Scientist: Which surface of nucleoside 2-deoxyribosyltransferase does this 66-residue minibinder cover?

The target sequence is MKPTVYLAGPITGTSYDECADWRDQVKMWLAPSIVAYSPLRSKQYLRNETNVKDAYDEFVLSTQRGIYTRDLYDCRTKDLIFVNFLGAQKVSIGTVMEIAWAAAFNKLIVLVMEKEGNIHEHSMLREACPLRAETLEDGLFITKALLLP

The starting binder is NLIKEFIEYLKENSPELKDLEYDPKLSDFALMYELGRKIRKVGKKDEEAYERLRKKYKEYVELLNQ

In silico complex, binder last:
Amino acid sequence: MKPTVYLAGPITGTSYDECADWRDQVKMWLAPSIVAYSPLRSKQYLRNETNVKDAYDEFVLSTQRGIYTRDLYDCRTKDLIFVNFLGAQKVSIGTVMEIAWAAAFNKLIVLVMEKEGNIHEHSMLREACPLRAETLEDGLFITKALLLP
Amino acid sequence: NLIKEFIEYLKENSPELKDLEYDPKLSDFALMYELGRKIRKVGKKDEEAYERLRKKYKEYVELLNQ
Repeated sequence: MKPTVYLAGPITGTSYDECADWRDQVKMWLAPSIVAYSPLRSKQYLRNETNVKDAYDEFVLSTQRGIYTRDLYDCRTKDLIFVNFLGAQKVSIGTVMEIAWAAAFNKLIVLVMEKEGNIHEHSMLREACPLRAETLEDGLFITKALLLP
Repeated sequence: NLIKEFIEYLKENSPELKDLEYDPKLSDFALMYELGRKIRKVGKKDEEAYERLRKKYKEYVELLNQ
């Protein structure tokens, strides 16, 4: 069984490209040995959004309930939660909730965030996420070191 | 250099990408990240081109991870 990773990070208020590009890159660089799961999977209907909204009631996976349900399921069932806060301009409550879920479920968490100055810096996140990196590349190194022989 | 080779492929296979340059100060990961972003922008107007360029992108990522 290949190890699995959930790709957490801000989506609402960003463009689709901003939140998808790094997830696509990380997914491809972890493949084939590690299987990454994006919260944007099966949501190609968002691909042209320049400002992703909280919900899209016309799509079952993008209703508020649909988003909550699958994001929680992913945090419960994947081996590692890979969190990218780089460049965040606003606090992502959804991502912070996913960190809290991952910590409560005893998951591995890799946090990618600037060394200082990120709007998410908080003592609770420091306690929940002791495995930190300052670049996606270093976050990938830590992830591979945790999950592969 | 695999990434130089990939950049030349992109320049020859997409008019929107003809002015790409190899930046030797960036890591392989950083260079490929920027190329992936540019491929996505091309793909917004041309799905056939996206599928072709993304398949090639995946091939080069696999080579770089050997």

Colleague: It covers a mostly helical patch. The target offers acidic D17, D21 and D24, then polar Q25, then hydrophobic M28 and W29, with L136, E137 and L140 nearby. All structures and outcomes here are computed, not measured, and may be mistaken.

Scientist: What happens with S27A+F29L in the binder?

Colleague: Loop residue S27 hydrogen-bonds to target E137, while F29, in helix 2, nestles against target Q25, W29, L136, E137 and L140. The variant scores far below the start and is dropped. It has no reliable pose, so neither substitution can be singled out.

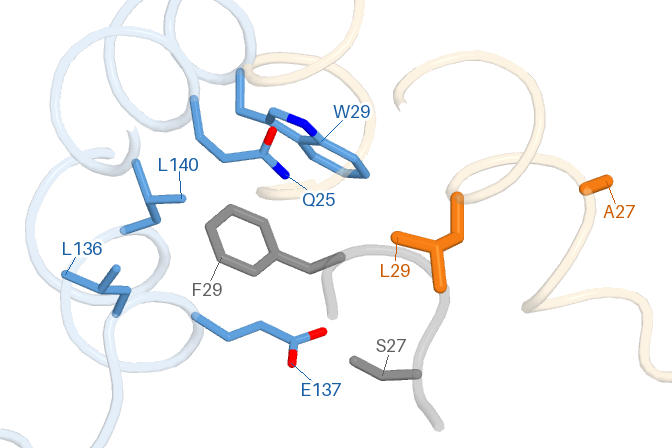
S27A+F29L overlaid on the earlier pose near target Q25, W29 and E137, with old side chains gray, new ones orange and target residues blue. These views use one predicted model apiece and draw its polar contacts as dashes; the discussion ignores those that don't recur across predictions.

Scientist: And G36Q+N65Q?

Colleague: G36 has no persistent contact, and N65, in helix 3, rests on target W29. Predicted affinity rises, making this the best design so far. Q65 keeps that packing and hydrogen-bonds to the target's W29 backbone and K144, while Q36 grazes target D21, D24 and Q25. Binder Y33 and Y57 also gain hydrogen bonds. Glutamine's longer reach at 65 may help, though either substitution could contribute.

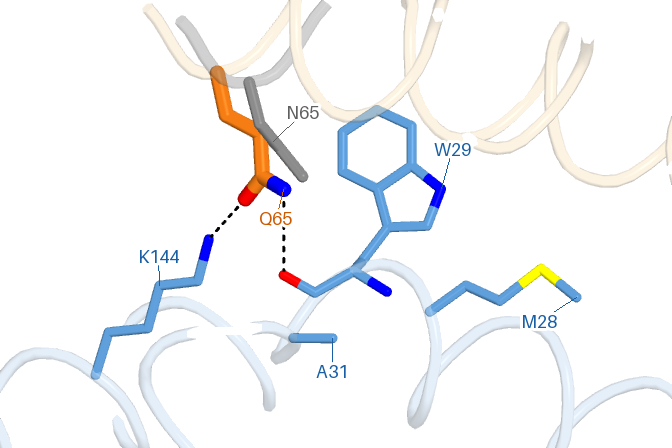
N65Q beside target M28, W29, A31 and K144.

Scientist: What about E47P+K55A?

Colleague: Both sit in helix 3 without a lasting hold on the target. Predicted affinity stays about level, and neither is kept. The replacements make no stable contact either, which probably explains it.

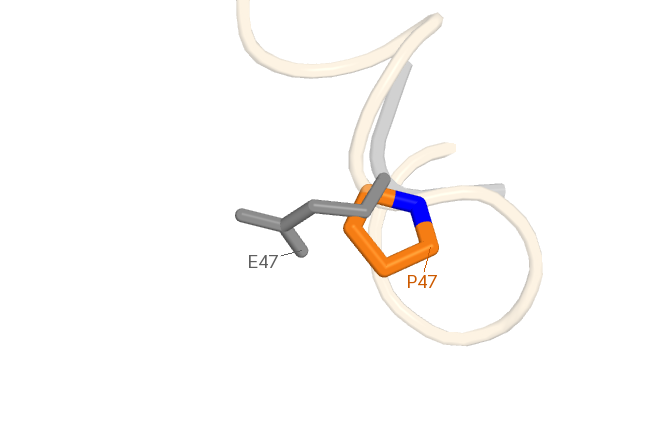
E47P, with no target residue near enough to draw.

Scientist: How does R40M+K58L fare?

Colleague: R40, in helix 2, forms salt bridges with target D21 and D24, and K58 leans on target M28. The pair is predicted to diminish binding sharply. L58 still meets M28, but M40 only brushes the aspartates, and binder K44 and Y57 each lose a hydrogen bond. Removing a positive charge from this acidic patch is the likely cost.

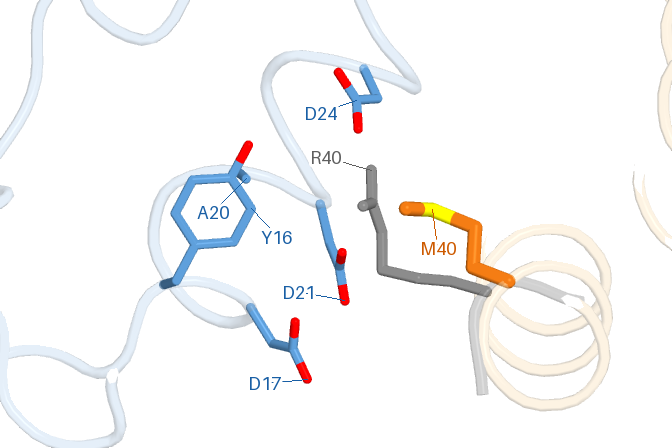
R40M near target D17, D21 and D24.

Scientist: What does R37K+L64I do?

Colleague: R37 lies against target D21 and forms a salt bridge with it; L64 skims target W29. This variant comes out ahead in the prediction, and both substitutions carry forward. K37 retains the packing without the bridge, and I64 still only skims W29. The contacts don't explain the gain.

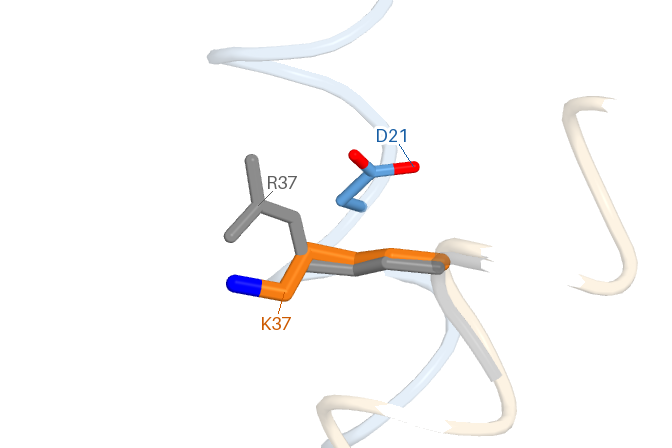
R37K beside target D21.

Scientist: And K58A alone?

Colleague: K58, in helix 3, lies against target M28. The variant scores below the best design so far. Alanine loses that contact, suggesting that the hydrocarbon stretch of lysine usefully covers the methionine.

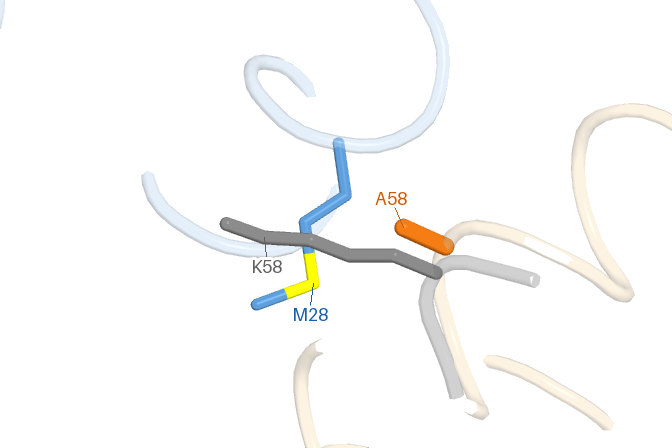
K58A beside target M28.

Scientist: What comes of Y33T+Q65Y?

Colleague: Y33 spans target D21, W22 and Q25 and hydrogen-bonds to the W22 backbone. Q65 bonds to the target's W29 backbone and K144. Predicted affinity falls steeply. Both new residues hydrogen-bond to target Q25 instead, and although Y65 still rests on W29, binder M32, Q36 and K37 lose contacts. The new bonds apparently cannot replace the broader network.

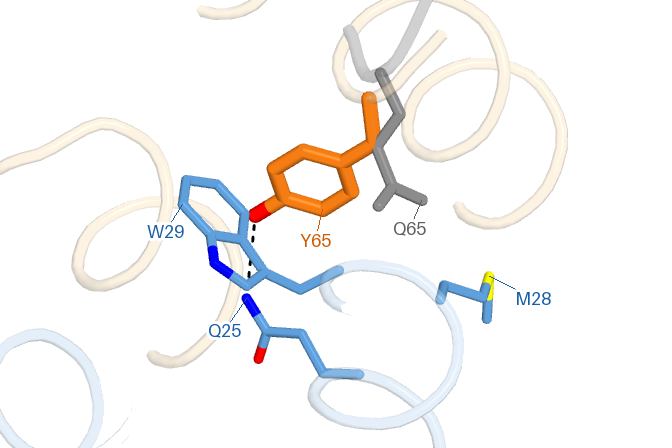
Q65Y near target Q25, M28 and W29, with the old binder overlaid on the new pose.

Scientist: How about Q65M?

Colleague: Here again, glutamine both packs and hydrogen-bonds at target W29 and reaches target K144. The substitution is predicted to diminish binding. Methionine preserves the packing but neither hydrogen bond, which suggests that the polar amide matters beyond side-chain length.

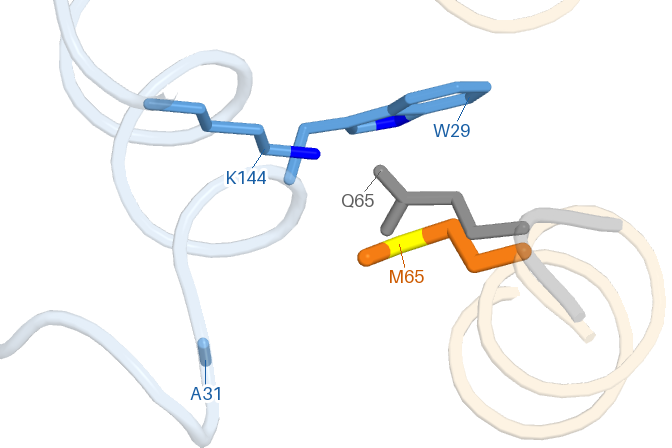
Q65M near target W29, A31 and K144.

Scientist: And S27H+V61W?

Colleague: S27 supplies the hydrogen bond to target E137, and V61, in helix 3, touches target W29. The variant comes out far behind in the prediction, with no trustworthy placement on the target. Losing serine's bond or crowding the interface with tryptophan could each be responsible.

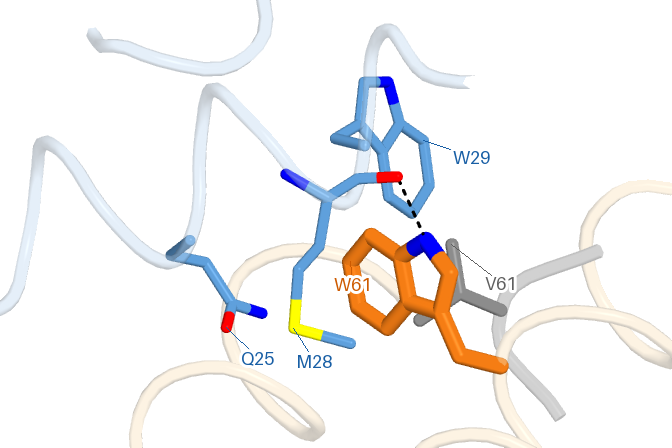
V61W near target Q25, M28 and W29.

Scientist: Where does M32Y+I64V land?

Colleague: M32 rests on target W29, which I64 only grazes. It scores below the best design so far. Both replacements pack against W29, but binder Y57 and Q65 lose their hydrogen bonds to that residue. Repacking around the tryptophan may disturb its other partners.

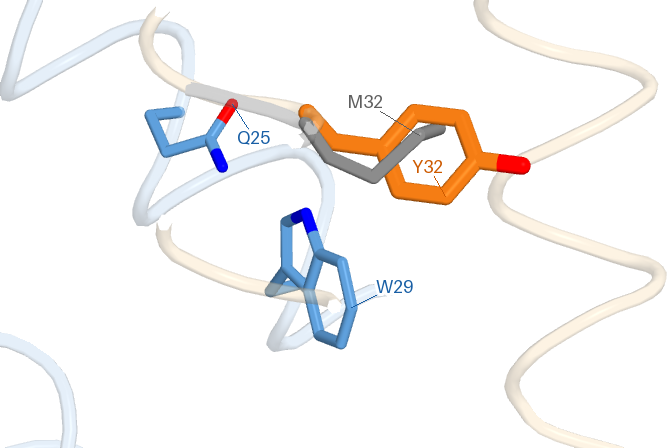
M32Y beside target Q25 and W29.

Scientist: What about R40L+V61A?

Colleague: R40 pairs with target D21 and D24, while V61 meets target W29. Predicted affinity falls a long way, and no dependable pose emerges. Leucine cannot form salt bridges and alanine offers less hydrophobic surface, so both may contribute.

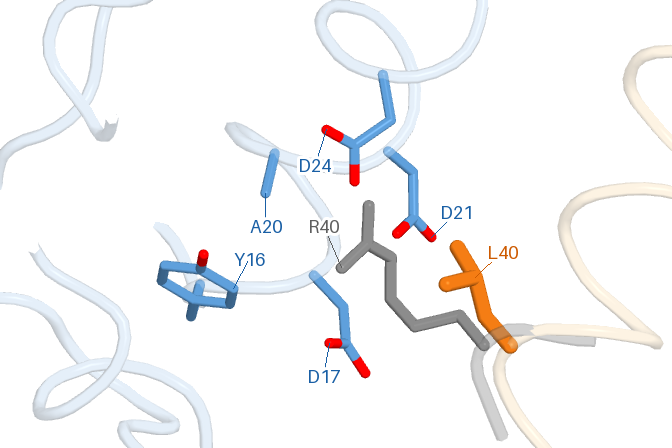
R40L near target D17, D21 and D24.

Scientist: And Q36V+R40W?

Colleague: Q36 now hydrogen-bonds to the backbone of target D21, next to the salt bridges of binder R40. This pair is predicted to diminish binding greatly. The binder shifts: V36 touches D21, and W40 lies across target D17, E18 and D21, hydrogen-bonding to D21. Binder Y50 gains contacts, while M32 and Y33 lose some. Aromatic bulk seems a poor substitute for charge, though the two substitutions aren't separated.

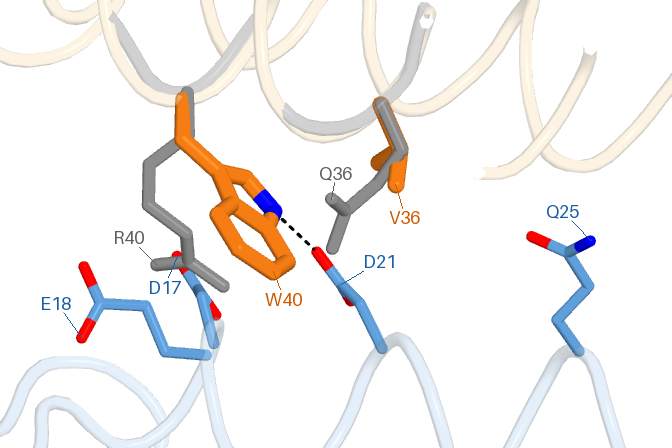
Q36V+R40W near target D17, E18, D21 and Q25, with the old binder overlaid on the new pose.

Scientist: What happens with F29I?

Colleague: F29 sits among target Q25, W29, L136, E137 and L140. The variant comes out far behind in the prediction. Isoleucine keeps a backbone hydrogen bond to Q25 but stops packing against Q25 and L136, and binder Y33, Y57 and Q65 each lose a hydrogen bond. A smaller, branched side chain probably cannot fill the ring's space.

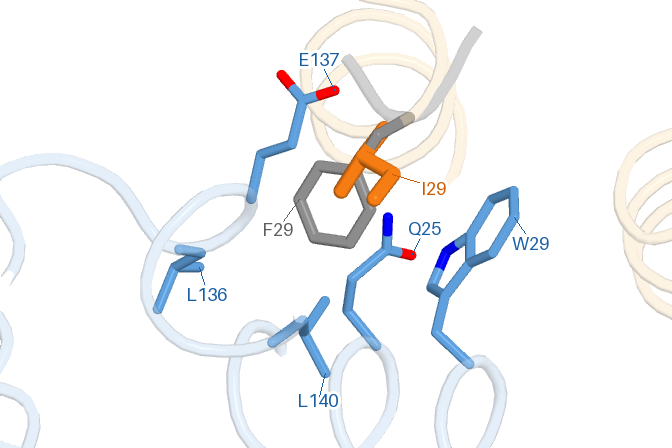
F29I among target Q25, W29, L136, E137 and L140.

Scientist: And F29L+Y57V?

Colleague: F29 occupies that same site, while Y57, in helix 3, covers target M28 and hydrogen-bonds to target Q25 and W29. Predicted affinity falls sharply, leaving no credible pose. That fits a need for the ring at binder position 29, although valine's share is unknown.

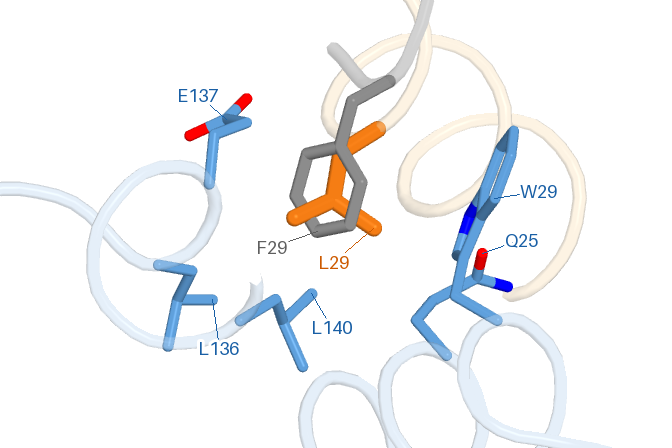
F29L among target Q25, W29, L136, E137 and L140.

Scientist: How does V61F fare?

Colleague: V61 rests against target W29. The variant scores about even with the best design so far, and valine stays. F61 reaches target M28 as well as W29, and binder Q36 gains contacts, but binder F29, Y33 and Q36 lose hydrogen bonds involving backbone atoms. The gains and losses may cancel.

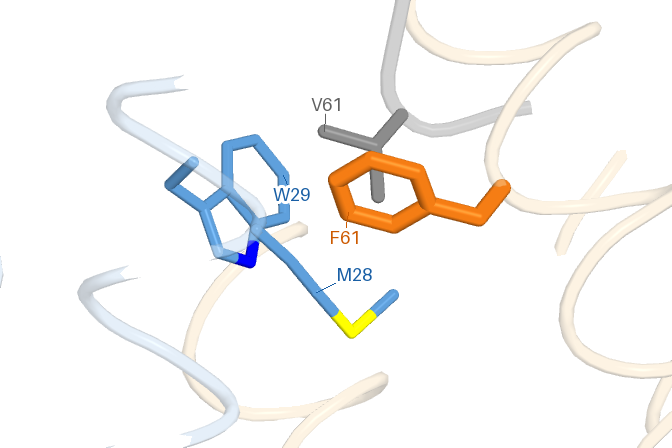
V61F beside target M28 and W29.

Scientist: What about Y57M?

Colleague: Y57 has its hydrogen bonds to target Q25 and W29 and its packing against target M28. The substitution is predicted to boost binding greatly, and it is kept. M57 retains only the M28 contact, while binder Q36 settles against target D21 and Q25 and hydrogen-bonds to Q25. Flexible methionine may fit more comfortably than tyrosine. However, the surrounding gains and losses match those with V61F, so they alone don't explain the result.

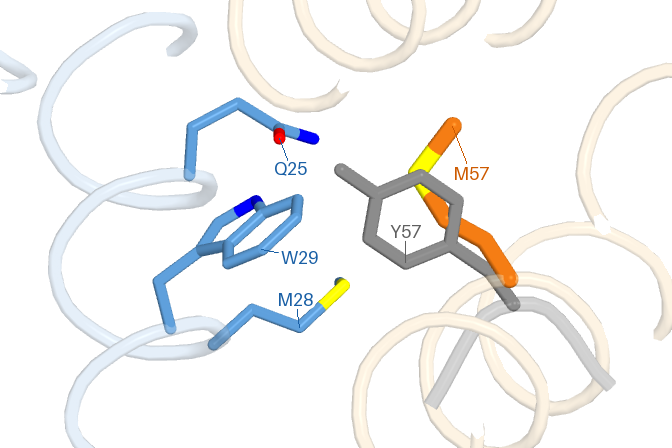
Y57M beside target Q25, M28 and W29.

Scientist: Which design is best overall?

Colleague: The one carrying G36Q+R37K+Y57M+L64I+N65Q, which comes out far ahead of the start in the prediction and has a confidently modelled interface.

Its sequence is NLIKEFIEYLKENSPELKDLEYDPKLSDFALMYELQKKIRKVGKKDEEAYERLRKKMKEYVELIQQ

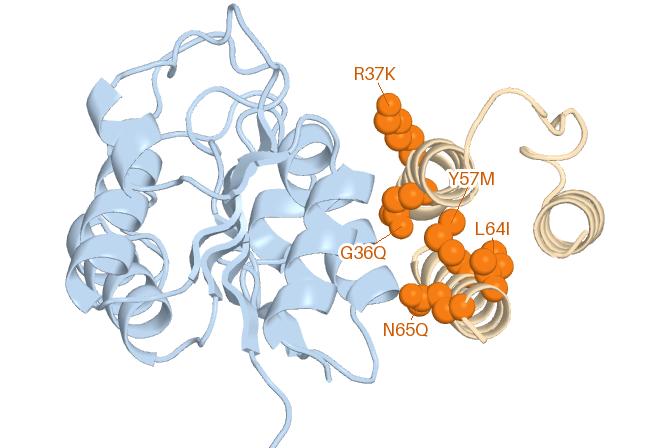
The final complex, with the target pale blue, the binder pale orange and side chains changed from the start as orange spheres.

Scientist: So what does this target want from a binder?

Colleague: The predictions favor positive charge facing the acidic patch, with binder R40 bridging target D21 and D24, and binder K44 pairing with target D17. They favor phenylalanine at binder position 29, against target W29, L136 and L140. Around target M28 and W29, they favor nonpolar packing from binder M32, M57, V61 and the stem of K58, with phenylalanine tolerated at 61. Binder Q65 adds an amide that links the target's W29 backbone and K144.

Binder S27, Y33 and Q36 also look worth keeping, although they, like R40 and M32, change only in paired substitutions. The predictions argue against smaller aliphatic residues at 29, uncharged ones at 40, alanine at 58 and losing the amide at 65. They don't require every hydrogen bond, since at 57 they prefer methionine's simple packing to tyrosine's polar contacts.